# Designing a minibinder against the toxin RelE

The target is the bacterial addiction module toxin RelE. Its site poses a problem of mixed chemistry: nonpolar side chains from helices and a strand lie among many lysines and arginines and a few glutamates. A binder must cover the greasy surface while accommodating the charges around it, which are costly to strip of water.

Target sequence: MENYKPYFAPEFLKQTEKHQHLKKILAKKVRLLCENPYANCKSELLVGELKGLRSARVTKSFRIIFTICEECRNRKFQNLVGCSNTICKEMDLKTTIFLTFGTHDMAYSKKPSIK

The starting binder, 69 residues long: QSLAEAYRNVSNFQPGSALFKLLLAISMLSDEEVDKVDVEEVEELAKKAKSKEELVKALEEYLKKKEQQ

Co-folded model of the target and the binder:
């Protein structure tokens, strides 16, 4: 069963509105990333400006950009995603934070935020 | 039950967002359950729910009804 709780950033939800035909497969990927955000969906650490965040594969063309609260806190990536001390305190360490979703080029082109 | 566990796994719930509730409801289902649901019917359930508990209960009732065939 799921070991991690999902948190959906507003940008993630906004992108799902643009791609409603993918809702069902996206939901399956969200569940898998809550079961094991390190191993499932070809989860991998990003490089460059997004170093420390993770991407997951939804389809051939679409990716989820996400982070894991325990990983973010341990490596101090809170500023990268706009996670204040107040937000961080309220979040369970075993939380998968879904930041954005989109095509490969679009998903990597913006700095993500939990806001 | 998988729905009860999925309920516990949501860190944020937004009462006013039907799209959020739909995504949440579908994401909480097992692979078998996802294949049985009609997205439009689940979306209507999501619009009515005012809390996570209401959403979980509505999904459980919906799935029981679908199993009847």
């Amino acid at each position: 069963m799921e070991n991690y709780k999902p948190y959906f950033a507003p940008e993630f939800l906004k992108q799902t509105e643009k791609h409603q035909h993918l809702k069902k497969i996206l939901a399956k990927k969200v569940r898998l990333l809550c079961e094991n955000p390190y191993a499932n969906c070809k989860s991998e650490l990003l490089v460059g400006e997004l170093k420390g965040l993770r991407s997951a594969r939804v389809t051939k063309s679409f990716r989820i950009i996400f982070t894991i609260c325990e990983e973010c806190r341990n490596r101090k990536f809170q500023n990268l995603v706009g996670c204040s001390n107040t937000i961080c305190k309220e979040m369970d360490l075993k939380t998968t934070i879904f930041l954005t979703f989109g095509t490969h080029d679009m998903a990597y082109s913006k700095k993500p935020s939990i806001k | 039950q998988s729905l009860a566990e999925a309920y516990r796994n949501v860190s944020n719930f937004q009462p006013g967002s039907a799209l959020f509730k739909l995504l949440l409801a579908i994401s909480m289902l097992s692979d078998e359950e996802v294949d049985k649901v009609d997205v439009e019917e689940v979306e209507e359930l999501a619009k009515k729910a005012k809390s996570k508990e209401e959403l979980v209960k509505a999904l459980e009732e919906y799935l029981k009804k679908k199993e009847q065939q």

All structures here are computed, and every effect on binding is a prediction from them, with nothing measured. The starting design has no reliable modeled position on the target. Each mutant is made from the best design so far, the incumbent, and compared with it. Substitutions always refer to the binder.

## Mutant 1: L23D

L23D is predicted to be harmful. It puts a carboxylate in place of a leucine in the binder's second helix. Neither version docks reliably, so no particular contact can be blamed, though aspartate is generally hard to bury and a poor helix former. The starting design remains the incumbent.

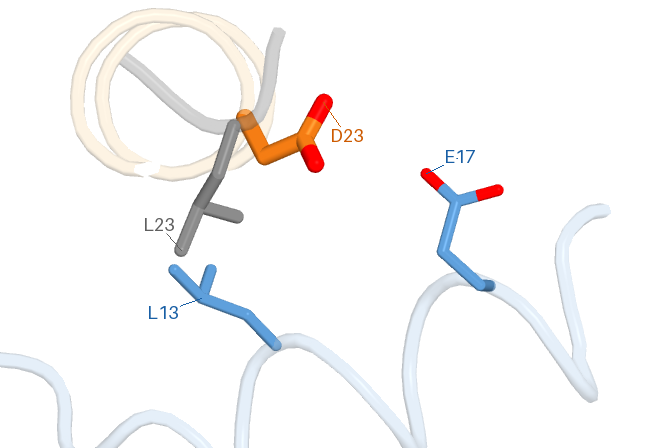
L23D near target L13 and E17, with the old binder laid onto the new pose, the old side chain gray, the new one orange and target residues blue. Only one of the repeated predictions is pictured each time, with dashes for its possible hydrogen bonds; a bond that most other predictions lack is treated as absent in the text.

## Mutant 2: Q1R

With Q1R, predicted binding is essentially unchanged. An extra positive charge at the binder's N-terminus leaves the docking as uncertain as before, and the glutamine stays.

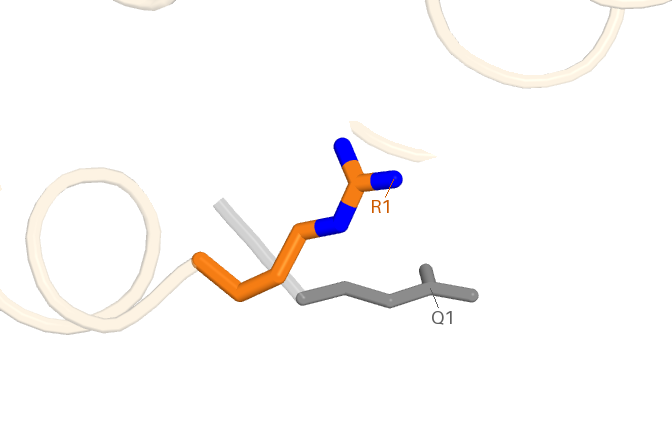
Q1R, with no target residue close enough to be drawn.

## Mutant 3: L23I

L23I is predicted to be harmless but brings no gain, so it is not kept. The placement remains unresolved. Isoleucine preserves leucine's size and nonpolar character, which may be why it is tolerated where aspartate is not.

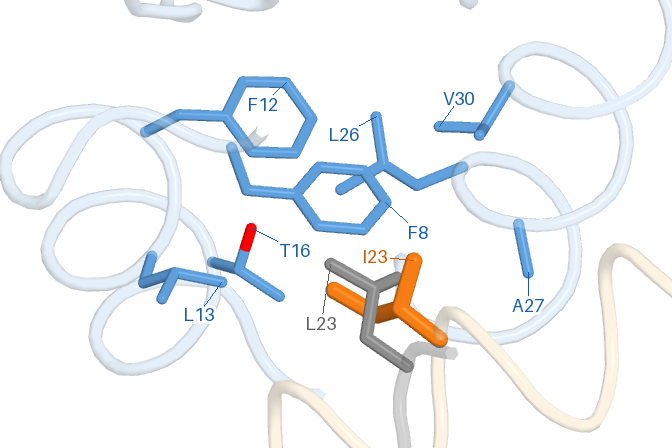
L23I with target F8, F12, L13, T16, L26, A27 and V30.

## Mutant 4: S30Q

Computed binding goes down with S30Q. This binder serine lies in the loop just before the third helix. A small polar residue may suit that turn better than a long one, but without a dependable complex this is conjecture. The serine stays.

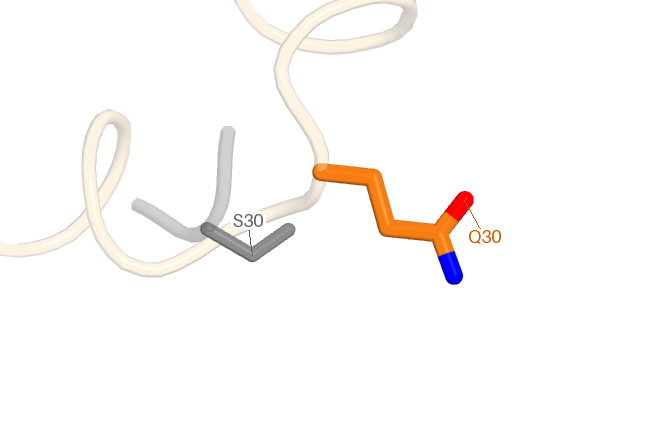
S30Q, with the old binder laid onto the new pose and no target residue near enough to show.

## Mutant 5: F20V

Predicted affinity is lower for F20V, which is dropped. An aromatic ring in the binder's second helix gives way to a short, branched side chain. Neither design has trustworthy contacts; reduced reach and valine's weaker preference for helices are both possible causes.

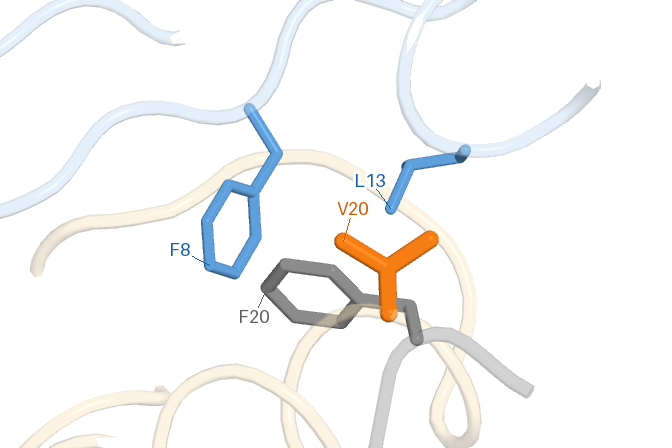
F20V beside target F8 and L13.

## Mutant 6: F20R

F20R leaves predicted binding about where it was, and the docking stays ambiguous. Since arginine is tolerated and valine is not, side-chain length or helix preference may matter more here than aromaticity. The incumbent keeps its phenylalanine.

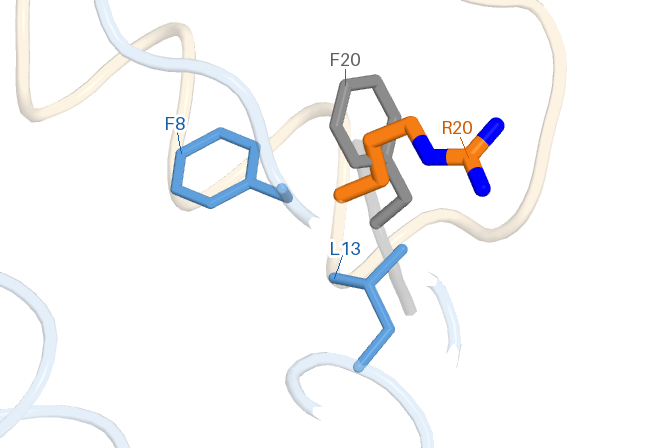
F20R beside target F8 and L13.

## Mutant 7: S30W

S30W is predicted to be harmful and is discarded. Again the model finds no settled arrangement. Both a polar and an aromatic replacement now fare worse than serine, suggesting that this binder loop position prefers something small.

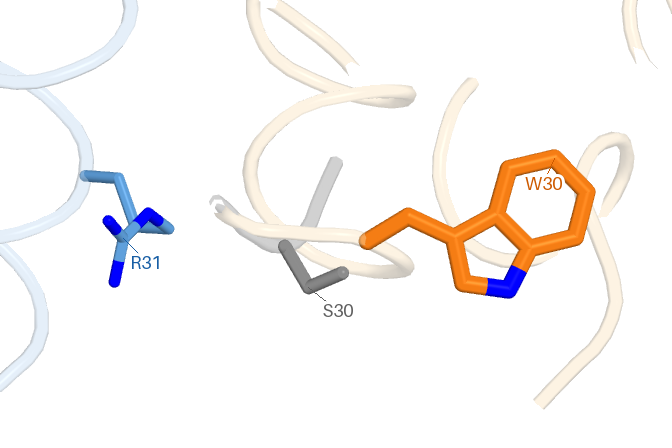
S30W near target R31.

## Mutant 8: L19K

Predicted binding is reduced by L19K. No firm contacts are available before or after. The substitution places a positive charge on the binder's second helix, plausibly a poor trade for nonpolar surface against a lysine-rich site. Leucine is retained.

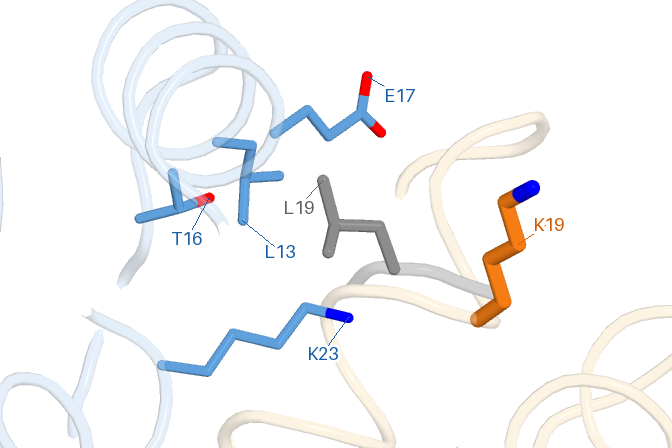
L19K with target L13, T16, E17 and K23.

## Mutant 9: N12A

For N12A, predicted affinity is about the same. The asparagine, in the loop after the binder's first helix, has no defined partner, and the alanine makes no consistent contact with the target. The incumbent stands.

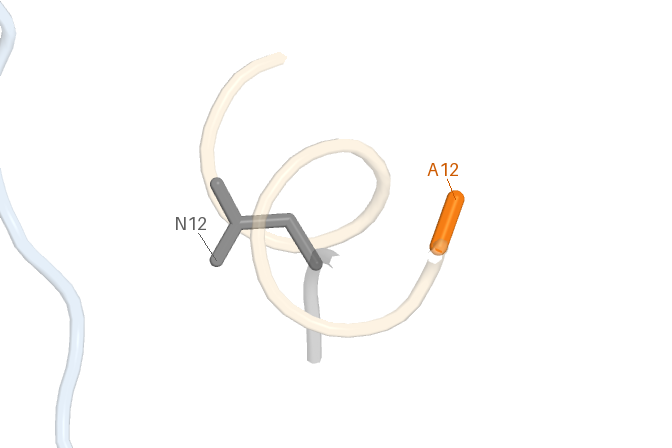
N12A, with the old binder laid onto the new pose and no target residue within drawing range.

## Mutant 10: L29W

L29W lowers computed binding and is set aside. Tryptophan may be too bulky for the loop following the binder's second helix, but neither design docks well enough to check that idea.

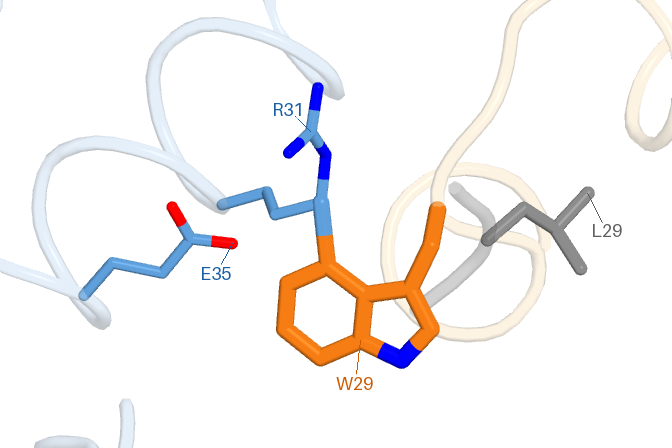
L29W near target R31 and E35.

## Mutant 11: I26K

I26K is predicted to be harmful, so the starting design is still the incumbent. The placement is uncertain with either residue. As with L19K, a nonpolar residue on the second helix becomes a lysine, which the target's own positive charges may repel.

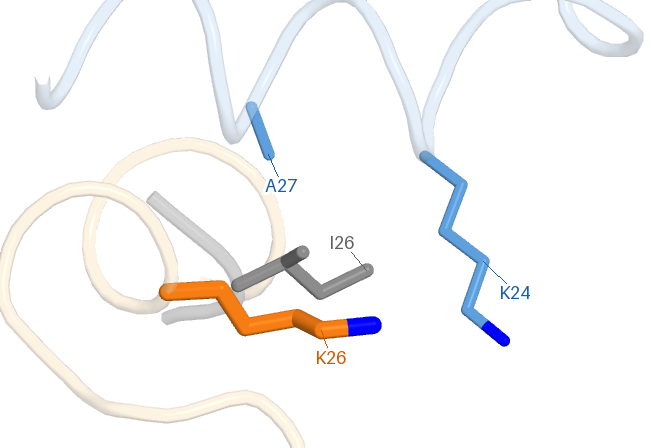
I26K beside target K24 and A27.

## Mutant 12: D31K

Predicted affinity is much higher with D31K, and this mutant becomes the incumbent. The binder now takes a defined position on the target. Yet the new lysine, in the binder's third helix, only grazes target R31 and E35.

Such light contact does not explain so large an effect. The aspartate may have been unfavorable near target E35, or may have influenced the binder's local conformation. A charge reversal removes one group and adds another, and this comparison alone cannot separate the two.

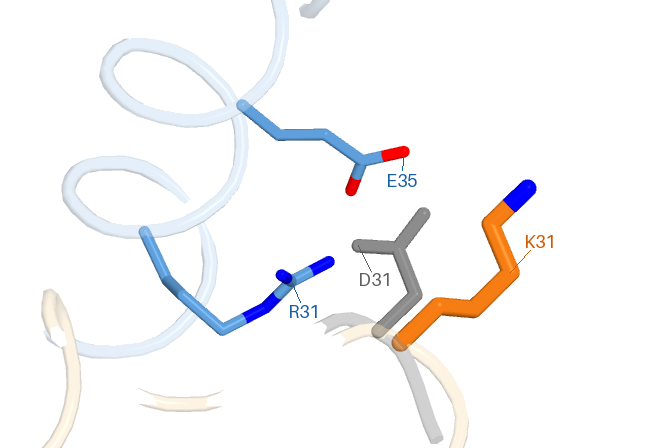
D31K near target R31 and E35, with the old binder laid onto the new pose.

## Mutant 13: S27L

Computed binding goes down sharply with S27L. In the incumbent, this serine on the second helix rests against target P6 and makes a backbone hydrogen bond to target N3. With leucine, the complex loses its defined arrangement altogether. The likely reason is that the helix approaches too closely here to admit a larger side chain. Serine stays.

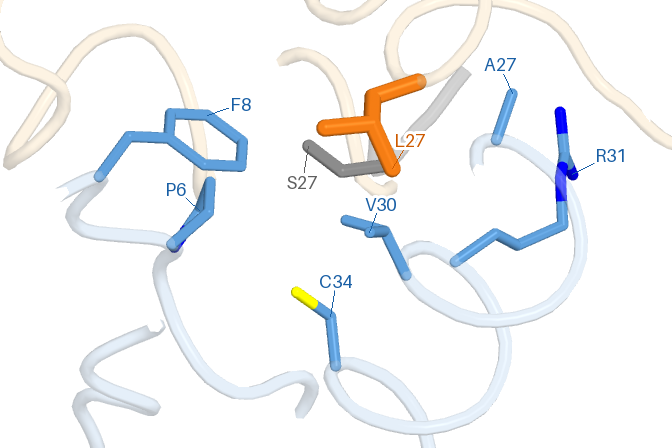
S27L among target P6, F8, A27, V30, R31 and C34.

## Mutant 14: E43F

E43F is predicted to be harmless, with no advantage that would carry it forward. The glutamate in the binder's fourth helix forms a salt bridge with target K23, whereas phenylalanine lies against that lysine. Binder E40 also loses its salt bridge to target K24, while binder L19 gains contact with target Q20 and K23, and binder L22 with K23.

Lysine offers a hydrocarbon stem as well as a charged tip, so the added packing may compensate for the lost ion pairs.

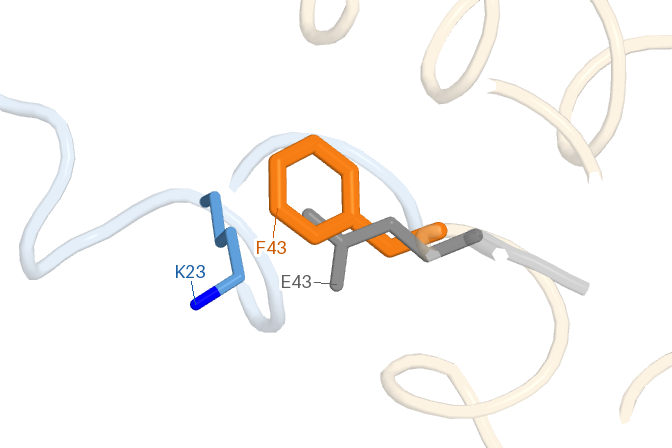
E43F beside target K23.

## Mutant 15: K31A

Predicted binding is much the same after K31A. Alanine, like lysine, only brushes target R31 and E35. The lysine's charge and length therefore seem dispensable, which suggests that D31K helps mainly by removing aspartate. The incumbent keeps K31.

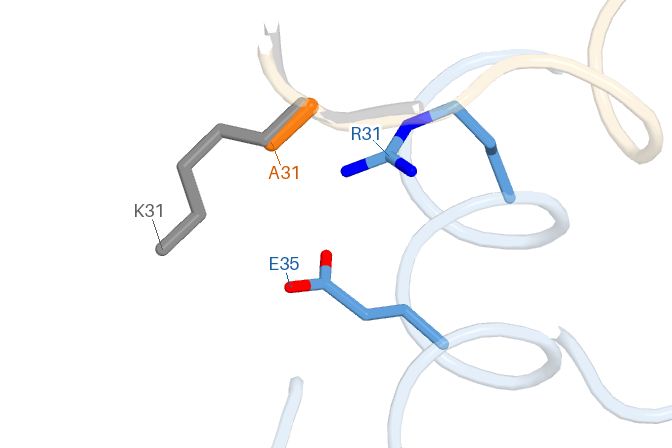
K31A near target R31 and E35.

## Mutant 16: V34P

Predicted affinity is lower with V34P. The valine in the binder's third helix sits against target R31, which proline hardly reaches. Binder S27 and L29 lose their backbone hydrogen bonds to target N3. Instead, binder S30 hydrogen-bonds to N3, binder K31 contacts it, and binder E32 makes a backbone hydrogen bond to target R31.

Proline probably distorts the helix and shifts the neighboring loop, and the replacement contacts apparently fall short. Valine is retained.

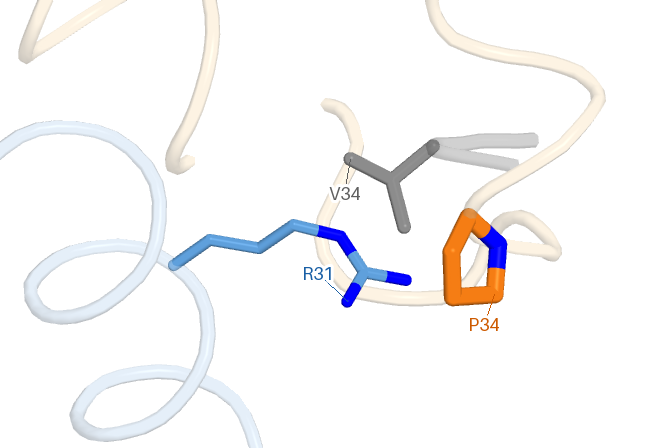
V34P beside target R31.

## Mutant 17: E43R

E43R is predicted to be very harmful and is rejected. The salt bridge to target K23 is replaced by two positive charges close together. The binder also loses the bridge from its E40 to target K24 and the contact between its L24 and target P6.

E43F gives up both salt bridges with no net predicted cost, so their loss alone seems insufficient. Repulsion, without compensating packing, is the likelier explanation.

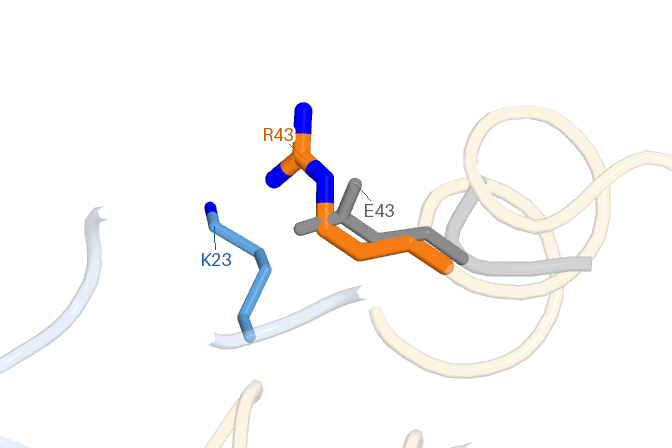
E43R beside target K23.

## Mutant 18: I26Y

Predicted binding is improved by I26Y, which joins D31K in the new incumbent. Isoleucine contacts target A27 and R31; tyrosine keeps both and reaches K28 too. Elsewhere, binder Y7 meets target P6, binder S11 hydrogen-bonds to the backbone of target F8, and binder L19 meets target K23. Binder L24 loses contact with target P6, and binder E40 no longer packs against target K24.

An aromatic ring can lie along lysine and arginine side chains without adding the positive charge that I26K brings. That may explain the gain, although the wider rearrangement could contribute.

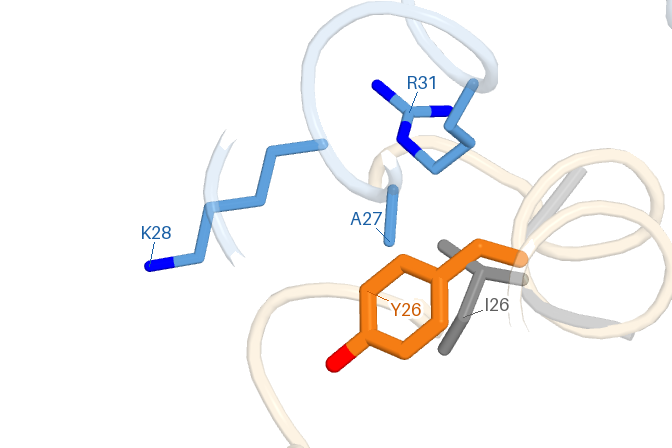
I26Y with target A27, K28 and R31.

## Mutant 19: V34L

V34L reduces computed binding, so valine stays. Both side chains lie against target R31, and the contacts do not account for the difference. Since proline also fares worse, valine's particular shape may suit this spot.

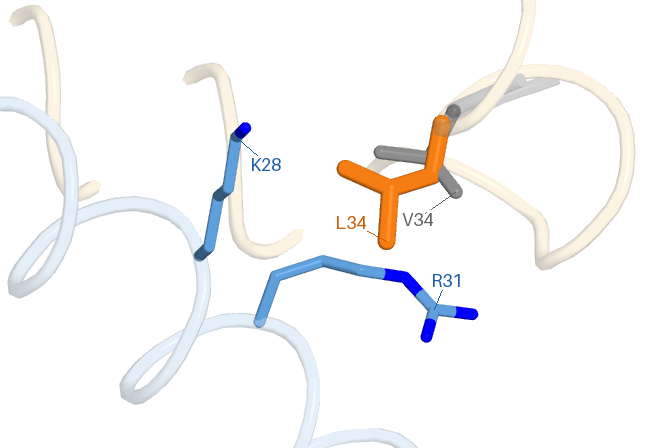
V34L near target K28 and R31.

## What this target wants from a binder

The best design is D31K/I26Y, with far higher predicted affinity than the start and a confidently modeled interface.

Its sequence: QSLAEAYRNVSNFQPGSALFKLLLAYSMLSKEEVDKVDVEEVEELAKKAKSKEELVKALEEYLKKKEQQ

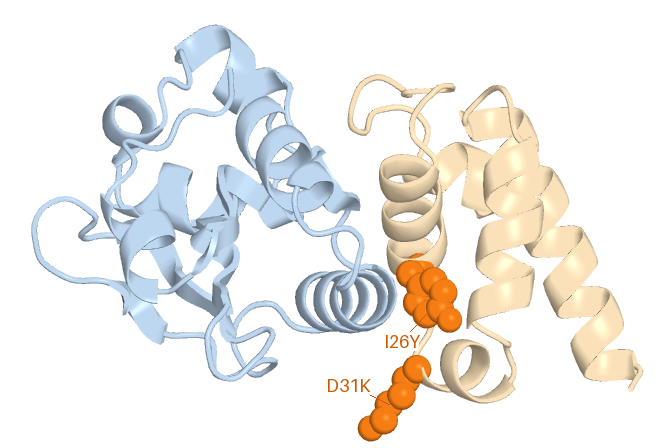
The whole final complex, with the target pale blue, the binder pale orange and the side chains that differ from the start as orange spheres.

The predictions favor a largely nonpolar face on the binder's second helix. Binder L19 covers target T16, E17 and K23; F20 meets target F8 and L13; L22 meets target A27; and L23 contacts target F8, L26 and A27. Isoleucine at 23 and arginine at 20 are tolerated, though only tested before the docking became reliable. Position 26 favors tyrosine against target A27, K28 and R31, while position 27 favors a small residue beside target P6 and C34.

Around this core, binder Y7 and V10 rest on target K5, and binder S11 and S17 hydrogen-bond to the target's F8 backbone and E17, respectively. Binder S27 and L29 make backbone hydrogen bonds to target N3, and binder L29 and V34 lie against target R31. On the fourth helix, V39 contacts target K24, while E40 and E43 pair with target K24 and K23. Position 43 accepts either glutamate or phenylalanine, and position 31 either lysine or alanine.

The predictions argue against aspartate at binder positions 23 and 31, positive charge at 19, 26 and especially 43, larger side chains at 27, 29 and 30, valine at 20, and proline or leucine at 34. Overall, they favor a close-fitting nonpolar helix, with acidic or aromatic partners for the target's surrounding lysines.